Client: The target is a sulfurtransferase from Gammaproteobacteria: MNPARRITWPRDADGFLLDWHDWNESCAELLASEEHLVLTPAHHEILLMLRAYYARHAHSPAMRALVSLTRRELGPDKGRSIYLLQLFPGSPARLASKIAGLPKPEHCL

The starting antibody Fv, numbered sequentially along each chain, is: VH: QVQLKESGPGLVAPSQSLSITCTVSGFSLTSYVVNWIRQPPGKGLEWLGMITAAGNKAYNSALKSRLSITKDNSKSQVFLKMNSLQTDDTARYYCARLDATPPPLLGLAYWGQGTLVTVSA VL: DIQMTQTTSSLSASLGDRVTISCRASHDIDDELNWYQQKPDGTLKLLIYYADNLYSGVPSRFSGSGSGTDYSLTISNLEQEDVATYFCQQIDGSPWTFGGGTKLEIK

Co-folded model of the target and the binder:
């Protein structure tokens, strides 16, 4: 492969995608692999939910809002902090938003 | 009753690798997240990483290139490996179980006693 | 990384006193803040989770407060068993980070 033809997605200093419209499945897999995460259908469900939320609200939800959103959209069994942590270890809201190609979470209502 | 116990080498020479085993009882590693934390003597606590019930991992980015966390569910053991030890890796190493019930709990509710690792020539 | 600052590294108080330990985050952490007690023998226990929730089995003289970047642990009616070092911890961002600790002594 010619090194000059490597596909890159512009990112900020913390590794977040600069333009969320550039995101696709390949971008998601690259971002996840950098975090040592293999995406499953359960992961994709959360990523797509987050992107739909961002399209409507123009910000990424912080953890409390993410749990509430997940409960509303995917039910009480999945709308739990531990369910999200098991999919996105460490900091679920930040990690899921990053892999979804969205900005860092904001703390709002 | 929930228990975690760390077992490590005690004294290790610089540039060598550290291996610590966390043996757990009273719960299944298939149901809980286990974390590793260290504390240099006289200093504060540093989170190293975690391994989830399904085996997914997160590492402290400052140490990520040197760390590996694995587990054996059937033996109720979690393993920490750290390469390229230096004297500033001298610390007490803890494993701790992350608890999440009842919501909104997400916290390290059960800790091992810790094992001291001294890195010295 | 989110830095957690406990500006008071050590503090001395009398039995029965009320003491307050402060913790400041470098970024808004949306109450994603835990408090831990480390006894002199090294034993660690969770005291407070999500800024102000008392963990099961912890005496009610412990309480947490704060929001955004500024958080506090209050110990009322100080007892001898409260001699320990107290750490705050944020879980909003990876790596999870702790404050430097506040050592409490009884004079």
């Amino acid at each position: 492969m010619n090194p000059a033809r490597r596909i890159t997605w512009p990112r900020d200093a913390d590794g977040f995608l600069l333009d969320w419209h550039d995101w696709n499945e390949s971008c998601a897999e690259l971002l996840a692999s950098e975090e040592h995460l293999v995406l499953t259908p359960a992961h994709h469900e959360i990523l797509l939910m987050l992107r739909a939320y961002y399209a409507r609200h123009a910000h990424s939800p912080a953890m409390r809002a993410l749990v509430s959103l997940t409960r509303r959209e995917l039910g009480p069994d999945k709308g739990r902090s531990i369910y999200l942590l098991q999919l996105f270890p460490g900091s679920p809201a930040r990690l899921a938003s990053k892999i979804a190609g969205l900005p860092k979470p904001e703390h709002c209502l | 009753q929930v228990q975690l116990k760390e077992s490590g080498p005690g004294l290790v020479a610089p540039s060598q690798s550290l291996s610590i085993t966390c043996t757990v009882s009273g719960f299944s590693l298939t149901s809980y997240v286990v974390n590793w934390i260290r504390q240099p003597p006289g200093k504060g606590l540093e989170w190293l990483g975690m391994i989830t019930a399904a085996g997914n991992k997160a590492y402290n980015s400052a140490l990520k290139s040197r760390l590996s966390i694995t587990k054996d569910n059937s033996k109720s053991q979690v393993f920490l490996k750290m390469n390229s030890l230096q004297t500033d890796d001298t610390a007490r190493y803890y494993c701790a179980r992350l608890d999440a019930t009842p919501p909104p709990l997400l916290g390290l509710a059960y800790w091992g006693q810790g094992t001291l690792v001294t890195v010295s020539a | 990384d989110i830095q957690m600052t406990q500006t008071t590294s050590s503090l001395s108080a009398s039995l029965g006193d009320r003491v307050t330990i402060s913790c400041r985050a470098s970024h808004d952490i949306d109450d994603e803040l835990n408090w831990y007690q480390q006894k002199p023998d090294g034993t660690l226990k969770l005291l407070i989770y999500y800024a102000d929730n008392l963990y099961s089995g912890v005496p009610s003289r412990f309480s947490g407060s704060g929001s955004g970047t500024d958080y506090s642990l209050t110990i009322s009616n100080l007892e001898q068993e409260d001699v320990a070092t107290y750490f705050c911890q944020q879980i909003d961002g990876s790596p999870w980070t702790f404050g430097g600790g506040t050592k409490l002594e009884i004079k």

Consultant: All structures and changes in binding discussed here are computed, and none has been checked by measurement.

Client: With the starting design as the reference, what does light Ser94→His do?

Consultant: Predicted affinity is much lower. The serine in CDR-L3 rests against target Ser91, and with histidine the complex cannot be modelled reliably. The ring may be too bulky beside this target loop.

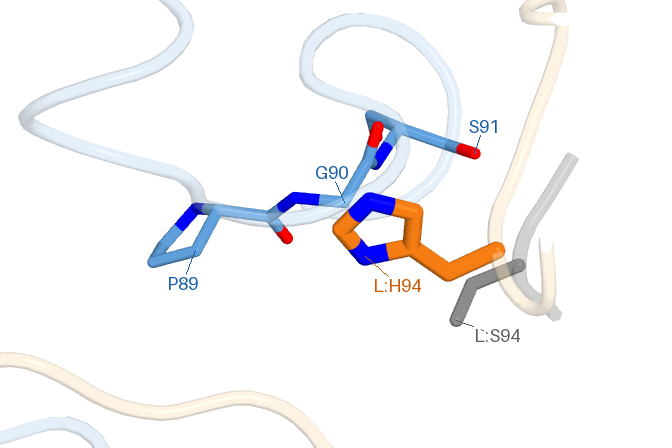
Light Ser94→His near target Pro89, Gly90 and Ser91, with the old side chain gray, the new one orange and target residues blue. Here and below, any dashes link polar atoms that lie close in one sampled model; the discussion ignores those that don't recur across predictions.

Client: What about heavy Lys57→Glu?

Consultant: Computed binding goes down sharply. This CDR-H2 lysine only grazes target Pro89, yet the variant has no dependable bound arrangement. Losing the positive charge could matter, but so slight a contact does not explain the result.

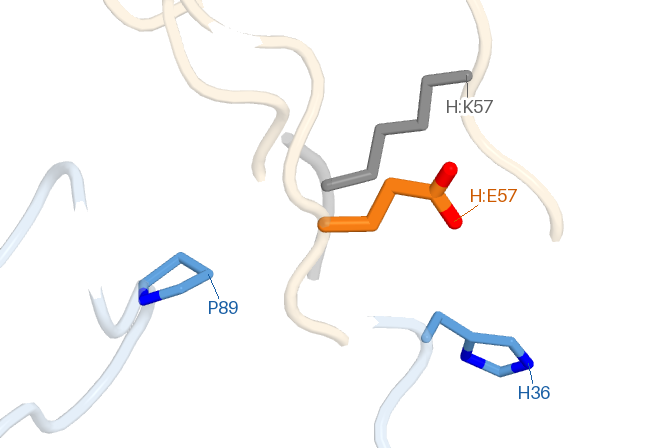
Heavy Lys57→Glu with target His36 and Pro89.

Client: And heavy Ala58→Trp + light Asp31→Leu?

Consultant: The pair gives a far lower predicted affinity. Heavy Ala58 lies against target Pro89, while light Asp31 brushes target Arg64. The variant's placement is uncertain. Tryptophan may crowd the proline, though leucine also removes a negative charge near an arginine.

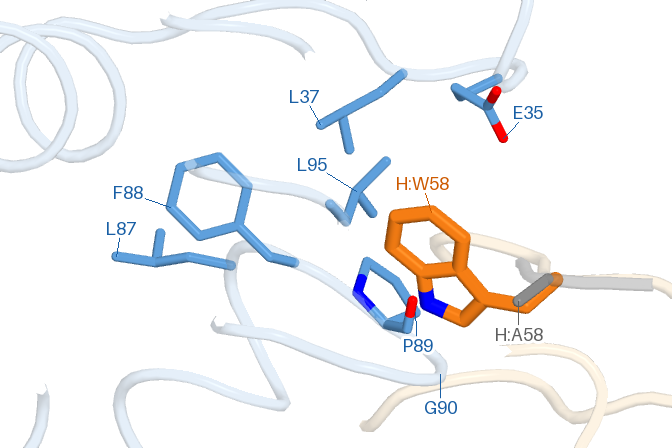
Heavy Ala58→Trp beside the target stretch from Leu87 to Gly90.

Client: How does heavy Ala53→Ser + heavy Ala58→Arg fare?

Consultant: Computed binding falls steeply, and no convincing complex emerges. Heavy Ala53 hydrogen-bonds to target Gln86 through its backbone, which serine could in principle also do. I suspect the long arginine replacing the methyl group at target Pro89, but the two effects cannot be separated.

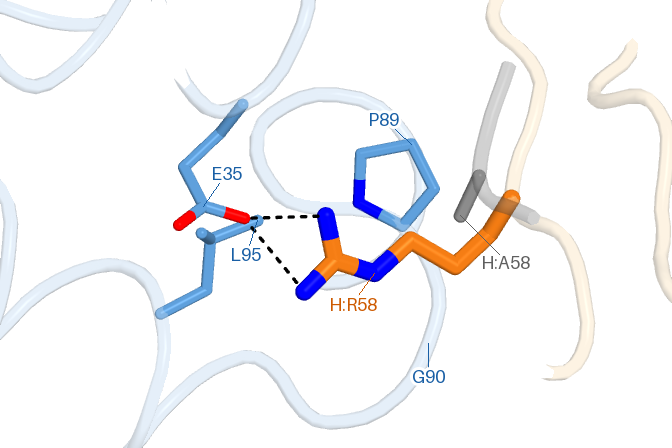
Heavy Ala58→Arg with target Glu35, Pro89, Gly90 and Leu95.

Client: What happens with heavy Thr52→Trp + heavy Ala54→His?

Consultant: Predicted affinity is far lower. In the reference, heavy Thr52 fits against target Gln86 and Pro89, and heavy Ala54 skims that glutamine. Two rings may be more than this part of CDR-H2 can accommodate, although the variant's structure is too uncertain to show a clash.

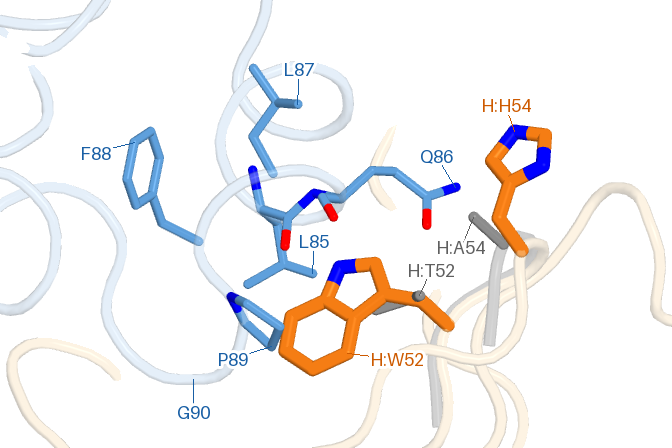
Heavy Thr52→Trp + heavy Ala54→His along target Leu85 to Gly90.

Client: And heavy Leu98→Tyr + light Tyr50→Phe?

Consultant: Computed binding goes down a long way, with no trustworthy fit to the target. Heavy Leu98 in CDR-H3 makes a hydrophobic contact with target Leu85, and light Tyr50 just reaches target Arg64. The bulkier tyrosine could spoil the leucine pairing, or the hydroxyl lost from the light chain could matter.

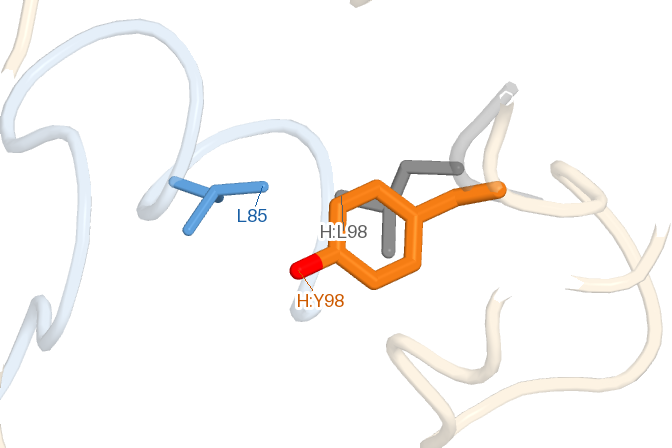
Heavy Leu98→Tyr next to target Leu85.

Client: What comes of heavy Met50→Tyr + light Asp30→His?

Consultant: A much lower predicted affinity. Heavy Met50 spreads across target Leu85, Pro89 and Gly90, and light Asp30 in CDR-L1 forms a salt bridge with target Arg64. The variant cannot be placed with confidence. A rigid ring may follow that surface less well than methionine, but the acidic side chain disappears at the same time.

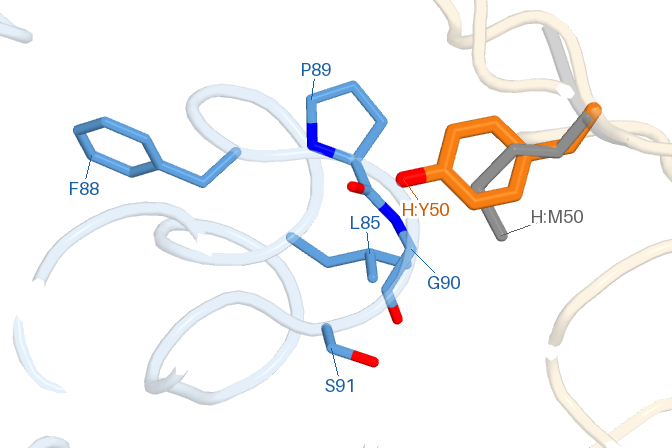
Heavy Met50→Tyr with target Leu85, Pro89, Gly90 and Ser91.

Client: What about heavy Thr52→His?

Consultant: Computed binding drops heavily. The threonine's contacts with target Gln86 and Pro89 give way to an unresolved interface. This substitution is enough by itself, and together with the tryptophan variant it suggests there is little room for a ring here.

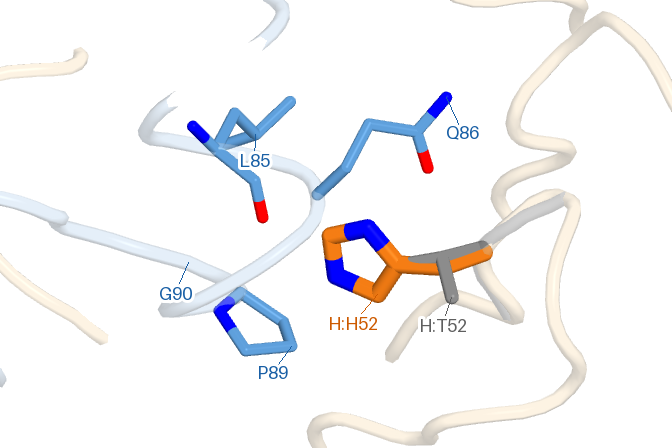
Heavy Thr52→His with target Leu85, Gln86, Pro89 and Gly90.

Client: How about heavy Lys57→Gly + light Glu32→Asp?

Consultant: Predicted affinity is much lower, and the bound structure is unclear. Light Glu32 leans on target Met63, which the shorter aspartate might not reach. Glycine removes the lysine's faint contact with target Pro89 and may loosen CDR-H2. Either could be responsible.

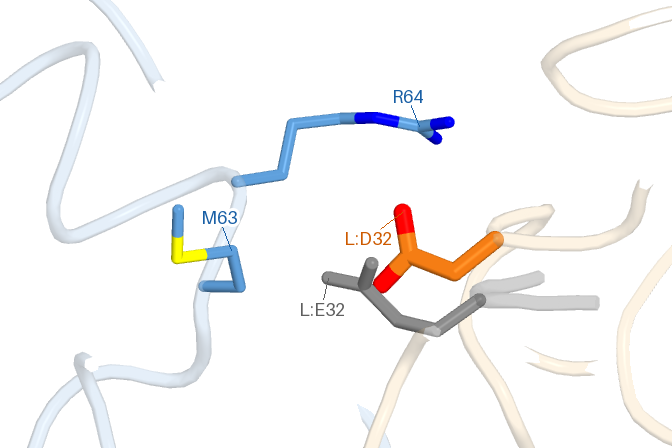
Light Glu32→Asp beside target Met63 and Arg64.

Client: And heavy Ala54→Gly + heavy Pro103→Asp?

Consultant: Computed binding goes up, and this variant becomes the reference. Heavy Gly54 grazes target Gln86 just as alanine does. In CDR-H3, heavy Pro103 has no consistent target contact, whereas aspartate lightly touches target Arg80 and Ser81. An acid near arginine is plausibly helpful, as is extra backbone freedom, but neither substitution can take the credit alone.

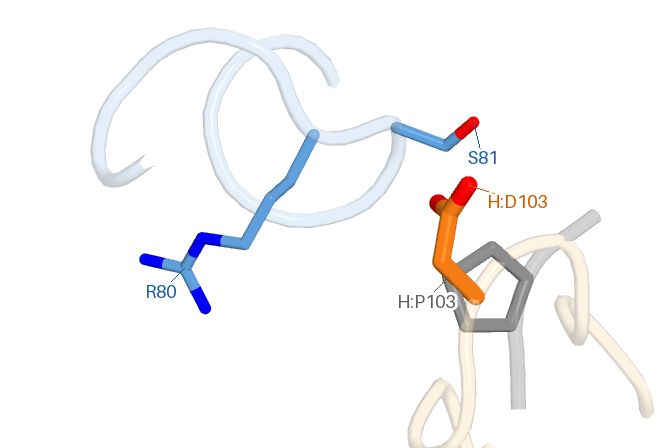
Heavy Pro103→Asp with target Arg80 and Ser81.

Client: What does light Asp30→Ile do?

Consultant: Predicted affinity is higher, so this is the new reference. The aspartate contacts target Arg64 and His107, forming a salt bridge with the arginine. Isoleucine instead settles against target Ala62, Pro105, Glu106 and His107, and the binder shifts position. Nonpolar packing there may outweigh the salt bridge.

The shift also reaches the heavy chain. Heavy Thr52 and the backbone of heavy Gly54 gain hydrogen bonds to target Gln86, and heavy Lys64 gains one to target His36. Heavy Ala53 loses its bond to the glutamine, while heavy Asn56 and light Ser94 lose contact with target Pro89 and Gly90, respectively.

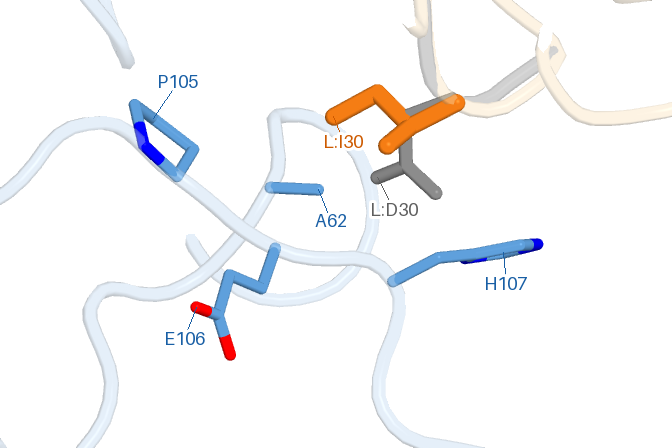
Light Asp30→Ile with target Ala62, Pro105, Glu106 and His107.

Client: What is the effect of heavy Ala58→His?

Consultant: Computed binding goes down markedly. Histidine still meets target Pro89, but heavy Thr52 loses both that proline and its hydrogen bond to target Gln86, and heavy Met50 leaves target Gly90. New contacts with target Ser81, Ile82 and Leu85 evidently do not compensate. The larger side chain seems to displace CDR-H2, which would also fit the tryptophan and arginine variants.

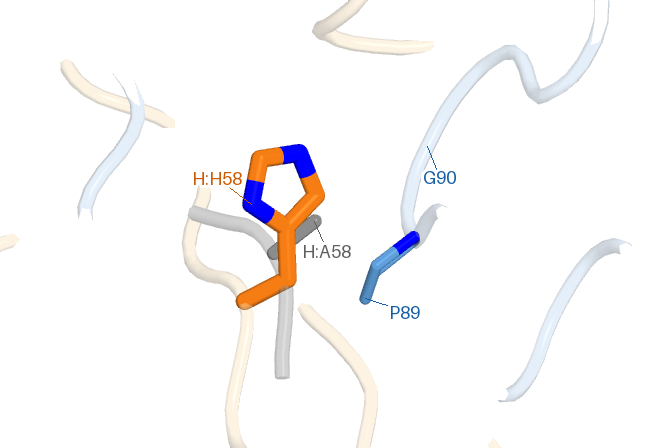
Heavy Ala58→His with target Pro89 and Gly90.

Client: And heavy Pro102→Asp?

Consultant: Predicted affinity is lower. Neither residue holds a consistent contact with the target in this comparison, so the contacts offer no explanation. The proline may help shape CDR-H3.

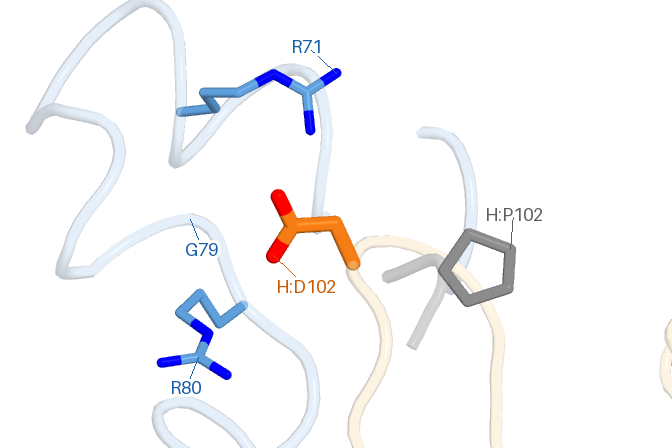
Heavy Pro102→Asp with target Arg71, Gly79 and Arg80.

Client: What about heavy Pro104→Val + light Ser94→Ala?

Consultant: Computed binding goes up, and both substitutions enter the reference. Heavy Pro104 sits against target Arg64 and Val67, while valine only brushes target Arg64 and Ser81. Light Ala94 skims target Gly90 as well as the Ser91 that serine grazes.

Heavy Val33 and Thr52 gain packing on target Leu85, and the backbone of heavy Thr101 bonds to target Ser81. Heavy Asp103 gives up its hydrogen bonds to that serine and its contact with target Arg80. The benefit may come from these surrounding adjustments, and I cannot assign it to either substitution.

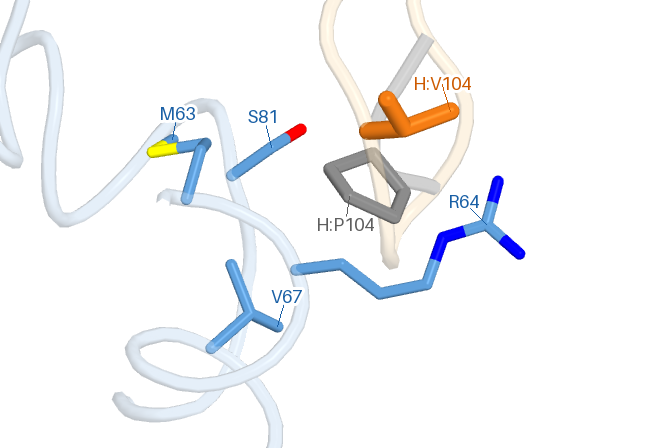
Heavy Pro104→Val with target Met63, Arg64, Val67 and Ser81.

Client: And light Ile91→Leu?

Consultant: Predicted affinity is about the same, and the reference stays. Both residues hydrogen-bond to target Ser91 through their backbone, which probably explains the tolerance. Light Ala94 gains a backbone bond to the same serine, while heavy Thr52 loses contact with target Leu85.

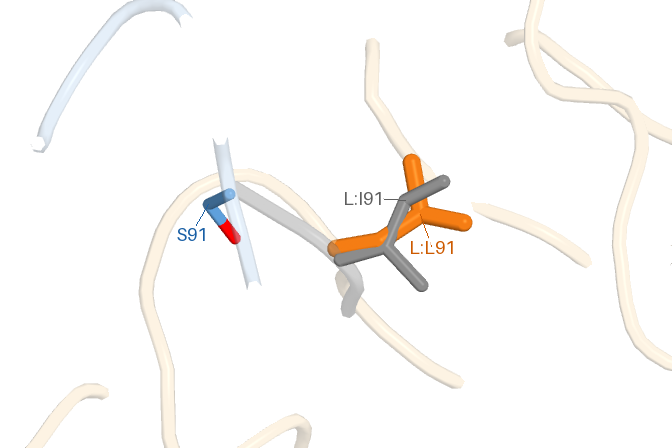
Light Ile91→Leu beside target Ser91.

Client: Which design comes out best overall?

Consultant: The one carrying heavy Ala54→Gly + heavy Pro103→Asp + heavy Pro104→Val + light Asp30→Ile + light Ser94→Ala. Its predicted affinity is far higher than the starting design's, and its interface is modelled with confidence.

Its sequence is: VH: QVQLKESGPGLVAPSQSLSITCTVSGFSLTSYVVNWIRQPPGKGLEWLGMITAGGNKAYNSALKSRLSITKDNSKSQVFLKMNSLQTDDTARYYCARLDATPDVLLGLAYWGQGTLVTVSA VL: DIQMTQTTSSLSASLGDRVTISCRASHDIIDELNWYQQKPDGTLKLLIYYADNLYSGVPSRFSGSGSGTDYSLTISNLEQEDVATYFCQQIDGAPWTFGGGTKLEIK

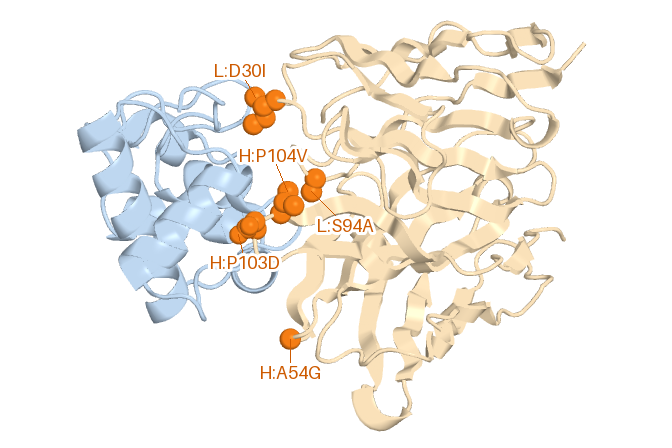
The final complex, with the target pale blue, the binder pale orange and side chains that differ from the start as orange spheres.

Client: So what does this target want from a binder?

Consultant: The predictions favor a close fit around target Leu85, Gln86 and the Pro89 to Ser91 loop. Heavy Val33, Met50 and Leu105 supply nonpolar cover for the leucine. Compact heavy Thr52 and Ala58 meet the proline, and heavy Thr52, Gly54 and Asn56 hydrogen-bond to the glutamine. Target Ser91 bonds to light Trp96 and the backbone of light residues 91 to 93, with a small side chain favored at light position 94.

Around that core, the predictions favor a branched hydrophobic residue at light position 30, against target Pro105 and His107. In the final model, heavy Asp103 and light Asp92 supply acids for target Arg71 and Arg94, while the CDR-H3 backbone bonds to target Ser81.

They argue against rings at heavy positions 52 and 58 or light position 94, and against acids in place of heavy Lys57 or Pro102. Tyrosine at heavy position 50 or 98 is also suspect, though each appears only alongside another substitution.